# Editing a nanobody against PTS sugar transporter subunit IIA

The target, PTS sugar transporter subunit IIA from Bacillota: MGSMKISDVMDESRIDLKLKGKTKDEIIEEMVDLFDRSGVLCDREQFKKDVYFRESEGVTGMGDGLAIPHGKSKGVEKTCIAIGRSQTPIEWESLDDKPIEVFVMMAVKDTDKSELISLLSQIAIALCDENVTKKLFVTESPSEVIDLFK

The starting nanobody, numbered sequentially like the target: EVQLVESGGGLVRAGGSLRLSCAASLRVDDDDVLIMGWFRQDPGKEREFVAAIYMGEDLISYPDSVKGRFTISKDNARNAVYLQMNNLKPEDTAVYYCAVLLGRLLRGELGKYWGQGTQVTVSS

This is the structural model for those sequences.
């Protein structure tokens, strides 16, 4: 079984633990920039559009300050993950109606439907563990973030 | 709209075993992400993660505090999970909650559901 693992699709260049955005739109812009600057998007605006389309379908906030925004898109060249932490709580649709500070975002190539399900499942099960989530809220180290998902 | 039925708690001596069960009343499509698991909580404290399993494949997670002693298993026909707890210690005493995380990818839905909890008491 050649399924992708979370650690195989992470990179320090797509981790920003001091996001500057104060709104949902600003956070999405910064997170999309993380993907774009790492060279994994072939169409930045199409990917951003597909992220907003997913957001319009239902919540991506898991509660407890965590969200998993994502887009399956023809604008994505390589399926991968970006992780961000805002400096202030962000208004974001979530299961517990509370704001979000940690964003585990997926960019999924449109031909990788099975990988979307697999990666989402791996992210969700990792975020069940409070030892992982507590570190995500406080760490200053992108390499430590990657180690949490190994 | 999701109903969880938990059972199997009780009183046991240290070193003993218990088996918890949880069944979820829900319909799961091929594109859905269904994760089921167990959390525990002492009065006045935060819930602690105990075990989780992805119902689609064999992807399982445990914290170090229960590895080697607790085993989660599933029955996909019943949307059920079981927690086999061996070599129980007094510090395992808690209310154990079944939890469900359901992501319906075709509908863009995400849901998290909790059971009522079942008491596990381990006497020394």
């Amino acid at each position: 079984m050649g399924s992708m693992k979370i650690s195989d699709v992470m990179d320090e260049s797509r981790i920003d633990l001091k996001l500057k955005g104060k709104t949902k739109d600003e956070i999405i812009e910064e997170m999309v920039d993380l993907f774009d600057r790492s060279g994994v998007l072939c169409d930045r605006e199409q990917f951003k559009k597909d992220v907003y389309f997913r957001e319009s379908e239902g919540v991506t906030g898991m509660g407890d300050g965590l969200a998993i925004p994502h887009g399956k898109s023809k604008g994505v060249e390589k399926t991968c993950i970006a992780i961000g932490r805002s400096q202030t709580p962000i208004e974001w649709e979530s299961l517990d109606d509370k704001p979000i500070e940690v964003f585990v975002m997926m960019a999924v190539k449109d031909t990788d439907k099975s990988e979307l399900i697999s990666l989402l499942s791996q992210i969700a099960i990792a975020l069940c563990d409070e030892n992982v989530t507590k570190k995500l809220f406080v760490t200053e180290s992108p390499s430590e973030v990657i180690d949490l998902f190994k | 709209e999701v109903q969880l039925v938990e059972s199997g708690g009780g009183l046991v001596r240290a070193g003993g075993s218990l088996r918890l069960s949880c069944a979820a009343s829900l319909r799961v499509d091929d594109d859905d992400v269904l994760i089921m698991g167990w959390f525990r909580q002492d009065p006045g404290k935060e819930r602690e993660f105990v075990a989780a399993i992805y119902m689609g494949e064999d992807l399982i997670s445990y914290p170090d505090s229960v590895k080697g002693r607790f085993t989660i298993s599933k029955d996909n026909a019943r949307n059920a999970v079981y927690l086999q707890m061996n070599n129980l210690k007094p510090e395992d005493t808690a209310v154990y909650y079944c939890a469900v995380l359901l992501g319906r990818l075709l509908r863009g839905e995400l849901g998290k559901y909790w059971g009522q909890g079942t008491q596990v008491t381990v006497s020394s």

Every structure and binding outcome here is computed rather than measured.

## Mutant 1: p.Ser61Trp

The binder's Ser61, in CDR2, rests against target Ile125. Tryptophan here is predicted to improve binding, and this mutant becomes the template. The broad ring reaches target Ser121 and Gln122 as well as Ile125, so wider coverage of the helix may help. The pose also shifts, bringing binder Glu46 against target Glu130 and Lys134, so the gain need not be local.

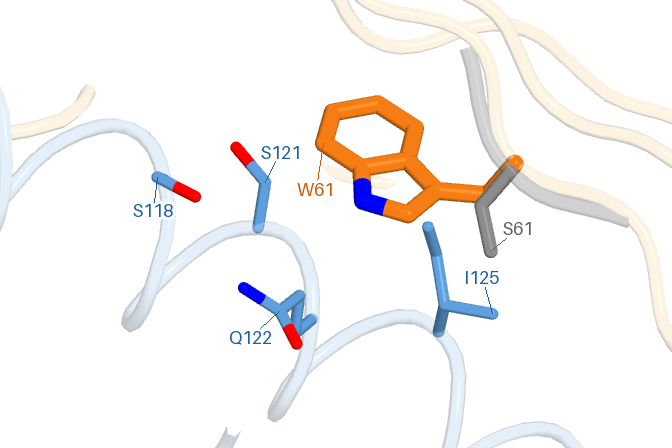
p.Ser61Trp near target Ser121, Gln122 and Ile125 (blue), with the old side chain in gray, overlaid on the new pose, and the new one in orange. The close-ups each come from a single predicted structure, whose polar contacts are dashed; the text goes by what most predictions agree on, which may be fewer bonds.

## Mutant 2: p.Gly111Tyr

Gly111, in CDR3, only grazes target Leu95. With tyrosine, predicted affinity falls. The ring gains no real contact, while the binder moves and its Glu46 leaves target Glu130 and Lys134. Local contacts do not explain the movement.

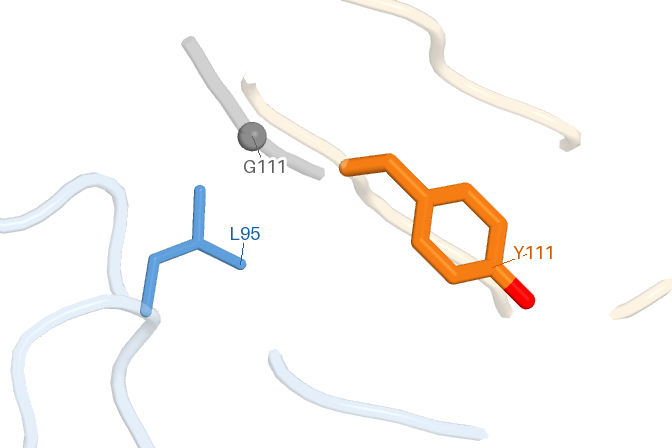
p.Gly111Tyr beside target Leu95.

## Mutant 3: p.Gly108Tyr + p.Glu109Asp + p.Leu110Ala

In CDR3, Gly108 forms a backbone hydrogen bond with target Arg54, Glu109 lies against target Val59, and Leu110 meets target Ile68. The mutant scores far below the template. Tyr108 bonds to the Val59 backbone instead, and the shorter Asp109 and Ala110 hardly reach the target. Lost nonpolar packing is a plausible cause, though no edit can be singled out.

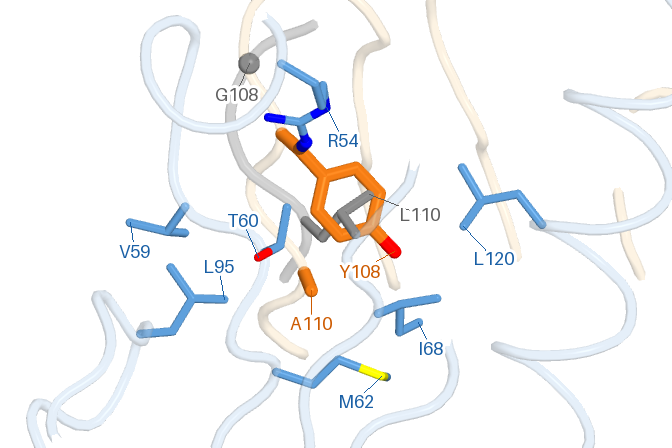
p.Gly108Tyr and p.Leu110Ala amid target Arg54, Val59, Ile68 and Leu95.

## Mutant 4: p.Leu101Asn

Leu101, in CDR3, sits against target Ile125 and Cys128. Asparagine is predicted to impair binding severely. It only brushes Cys128, and the pose changes. A polar amide probably makes a poor substitute for leucine on this hydrophobic patch.

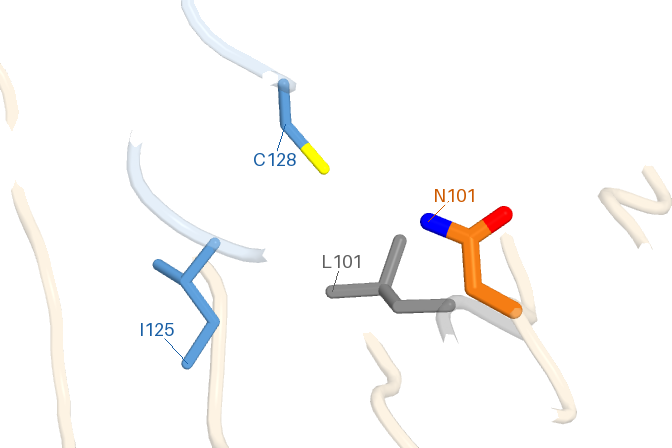
p.Leu101Asn beside target Ile125 and Cys128.

## Mutant 5: p.Leu106Trp

CDR3's Leu106 touches target Leu116 and hydrogen-bonds through its backbone to target Arg54. Tryptophan leaves predicted affinity about level, and the template stays. The ring lies against target Lys72 instead, perhaps trading the old contacts for one of similar value.

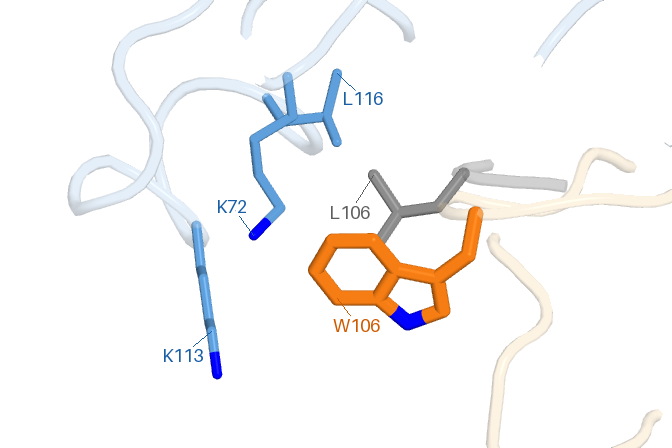
p.Leu106Trp near target Lys72 and Leu116.

## Mutant 6: p.Leu101Tyr

This edit again replaces the leucine lying against target Ile125 and Cys128. The mutant scores below the template. Tyrosine contacts target Met62 and Ala124 instead, and the binder shifts, losing the backbone hydrogen bond between its Arg47 and target Glu130. The ring preserves some packing, which may be why it costs less than asparagine, but leucine seems the better shape.

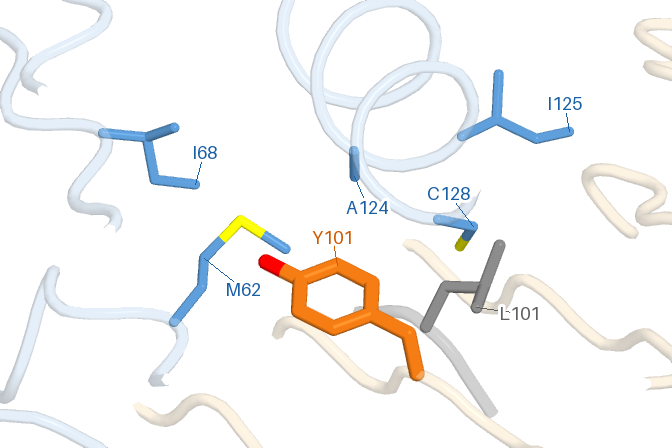
p.Leu101Tyr among target Met62, Ala124, Ile125 and Cys128.

## Mutant 7: p.Gly108Trp

Here Gly108, whose backbone bonds to target Arg54, changes alone. Predicted affinity drops. Tryptophan spreads over target Arg54, Val59, Thr60 and Leu120, but the hydrogen bond disappears and the pose moves. Glycine may allow a close backbone approach that extra packing cannot make up for.

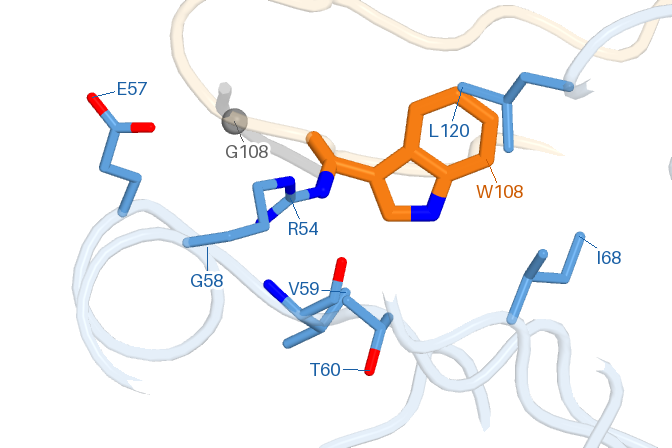
p.Gly108Trp among target Arg54, Val59, Thr60 and Leu120.

## Mutant 8: p.Trp61Phe + p.Arg107Tyr + p.Gly108Asn

Trp61 covers target Ser121, Gln122 and Ile125. In CDR3, Arg107 skims target Arg54 and Glu57, while Gly108 bonds to Arg54. The combination is predicted to impair binding. Phe61 gives up Ser121, Tyr107 takes over the backbone bond to Arg54, and Asn108 makes only glancing contact. Losing the glycine may matter again, but the effects cannot be separated.

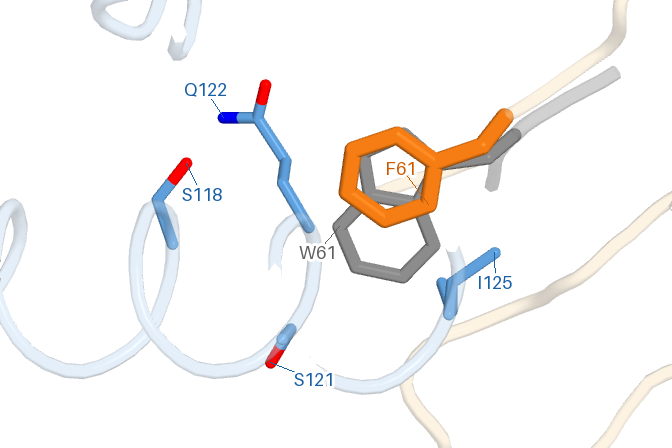
p.Trp61Phe beside target Ser121, Gln122 and Ile125.

## Mutant 9: p.Gly103Phe + p.Arg107Ser + p.Lys112Arg

All these edits lie in CDR3. Gly103 has no stable target contact, Arg107 skims target Arg54 and Glu57, and Lys112 forms a salt bridge with target Asp64 while touching Cys128. Predicted affinity rises sharply, and the mutant becomes the template.

Phe103 nestles against target Ile68, Leu120 and Ala124, a nonpolar surface well suited to an aromatic ring. Arg112 keeps lysine's contacts and adds packing on target Met62 and a hydrogen bond to its backbone. Ser107 remains peripheral. The new packing and bonding likely both help, although no edit is tested alone.

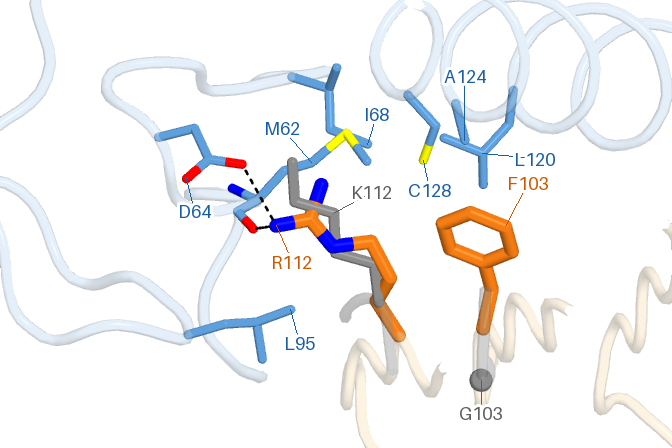
p.Gly103Phe and p.Lys112Arg with target Met62, Asp64, Ile68, Leu120 and Ala124.

## Mutant 10: p.Trp61Ser

Trp61 still covers target Ser121, Gln122 and Ile125, and this edit restores the starting serine. The mutant scores above the template and replaces it. Ser61 scarcely reaches Ile125, but the binder resettles, bringing CDR1's Val33 against target Leu120 and Ser121, and its Asp31 against target Lys113. Tryptophan's value evidently depends on context: with the remodelled CDR3, it may obstruct a better pose.

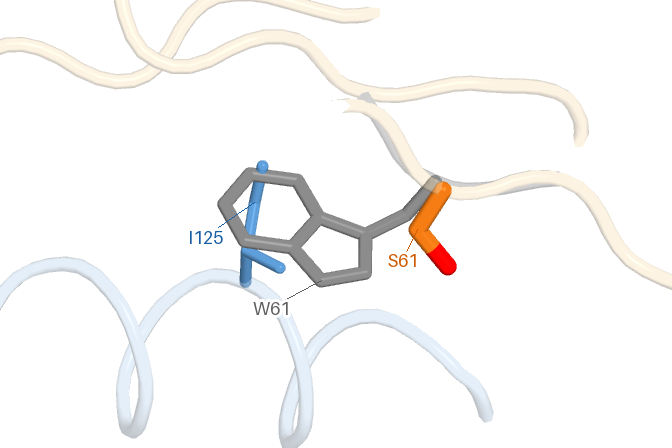
p.Trp61Ser beside target Ile125, with the old binder overlaid on the new pose.

## Mutant 11: p.Gly111Asn

Gly111 still just brushes target Leu95. Asparagine makes little difference to predicted binding and is not kept. Its contact is equally faint, and although neighboring Arg112 now reaches Leu95, position 111 appears to contribute little.

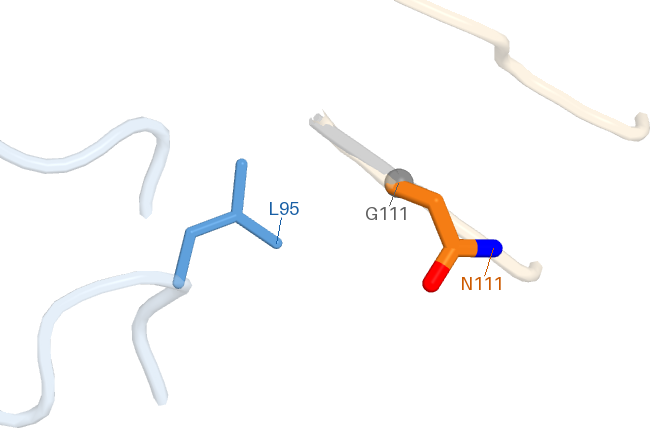
p.Gly111Asn beside target Leu95.

## Mutant 12: p.Phe103His + p.Leu105Arg + p.Gly111Ile

Phe103 contacts target Ile68, Leu120 and Ala124, CDR3's Leu105 rests on target Leu116 and Ile117, and Gly111 grazes target Leu95. Predicted affinity falls steeply. His103 hydrogen-bonds to target Arg54 but loses Ile68 and Ala124. Arg105 loses Ile117 and brings its positive charge near target Lys72, while Ile111 stays marginal. Reduced hydrophobic packing and charge repulsion are likely contributors, in unknown shares.

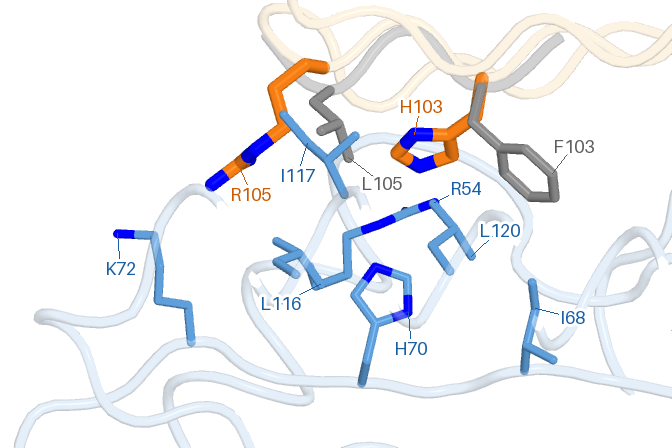
p.Phe103His and p.Leu105Arg near target Arg54, Ile68, Lys72, Leu116, Ile117 and Leu120.

## Mutant 13: p.Ala52Lys + p.Ser61Thr + p.Leu101Arg

CDR2's Ala52 sits against target Ile125 and Cys128, and Ser61 skims Ile125. Leu101 now only lightly touches target Met62, Leu95 and Ala124. Together, the edits are predicted to impair binding greatly.

Lys52 bonds to the Cys128 backbone, Arg101 forms a salt bridge with target Asp64, and Thr61 grazes target Asp129. However, the pose shifts, and CDR1 loses its Asp31 salt bridge to target Lys113 and its Val33 contact with target Ile117. Long, charged side chains may fit poorly against this largely nonpolar surface despite their new bonds.

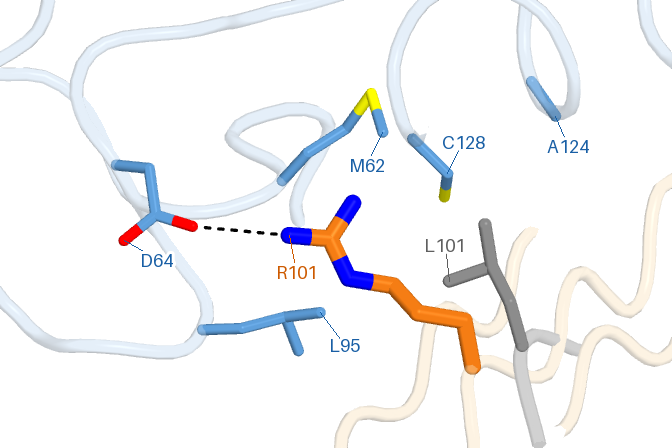
p.Leu101Arg among target Met62, Asp64 and Cys128.

## Mutant 14: p.Ala52Pro + p.Tyr54Arg + p.Gly108Ala

Ala52 contacts target Ile125 and Cys128, the binder's Tyr54 in CDR2 lies on target Ser121, and Gly108 bonds to target Arg54. This mutant lands far below the template in predicted affinity. Pro52 retains only Ile125, the new arginine hydrogen-bonds to Ser121, and Ala108 keeps the backbone bond while adding packing. Framework Phe49 loses its backbone bond to target Glu130. Proline might distort the strand leading into CDR2, but the contacts identify no single cause.

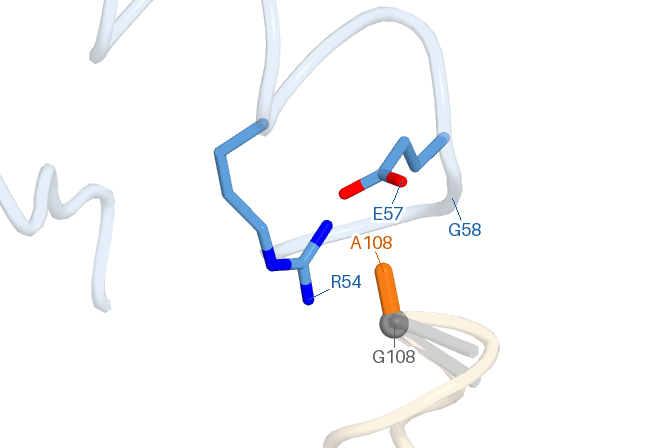
p.Gly108Ala near target Arg54, Glu57 and Gly58.

## Mutant 15: p.Gly111Phe

The edit replaces the glycine at the fringe of target Leu95. The mutant scores about even with the template, which is retained. Phenylalanine also hardly touches Leu95, suggesting that bulk here finds little to grip.

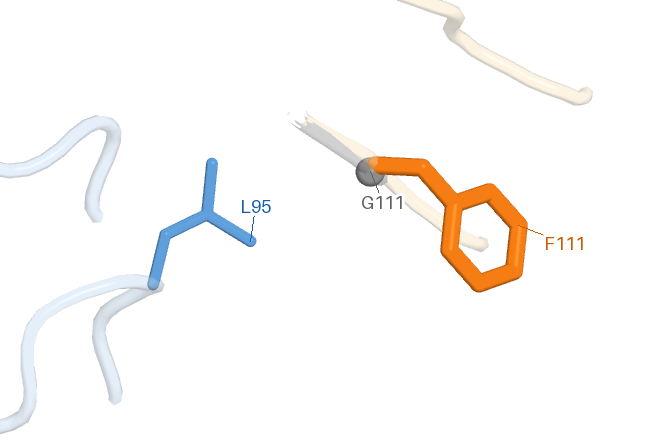
p.Gly111Phe beside target Leu95.

## What the predictions favor

The best design overall is mutant 10: EVQLVESGGGLVRAGGSLRLSCAASLRVDDDDVLIMGWFRQDPGKEREFVAAIYMGEDLISYPDSVKGRFTISKDNARNAVYLQMNNLKPEDTAVYYCAVLLFRLLSGELGRYWGQGTQVTVSS

It carries p.Gly103Phe + p.Arg107Ser + p.Lys112Arg, with position 61 back to serine. Its predicted affinity is far above that of the start, and its interface is modelled with confidence.

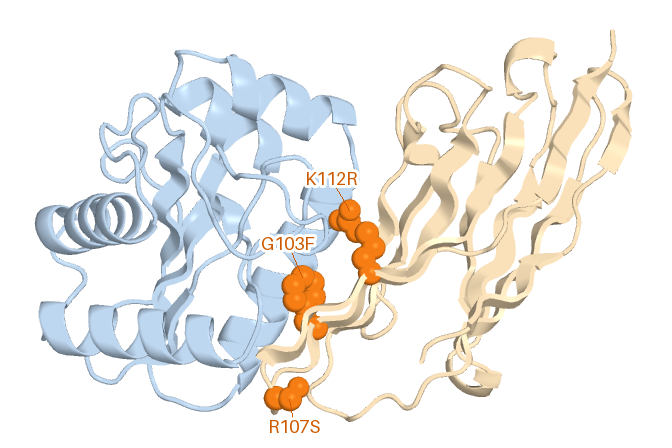
The final complex, with the target in pale blue, the binder in pale orange and side chains that differ from the start as orange spheres.

The predictions favor nonpolar coverage of the target's helical face from Leu116 to Cys128. Binder Val33, Ile35, Phe49, Leu59 and Leu105 supply it, along with small Ala52 and aromatic Phe103, which also reaches target Ile68. Binder Leu110 covers target Val59, Met62 and Leu95, and leucine is the preferred residue tried at 101.

Polar anchors surround this core in the model. Acidic Asp31 pairs with target Lys113, and basic Arg112 with target Asp64 and the Met62 backbone. The backbones of binder Gly108 and Phe49 bond to target Arg54 and Glu130, respectively.

The predictions argue against replacing Gly108 or putting polar or charged groups at binder positions 52, 101, 103 and 105, especially positive charge near target Lys72, though much of this evidence comes from combined edits. Larger residues at 106 and 111 bring no predicted gain, and with the edited CDR3, serine is favored over tryptophan at 61.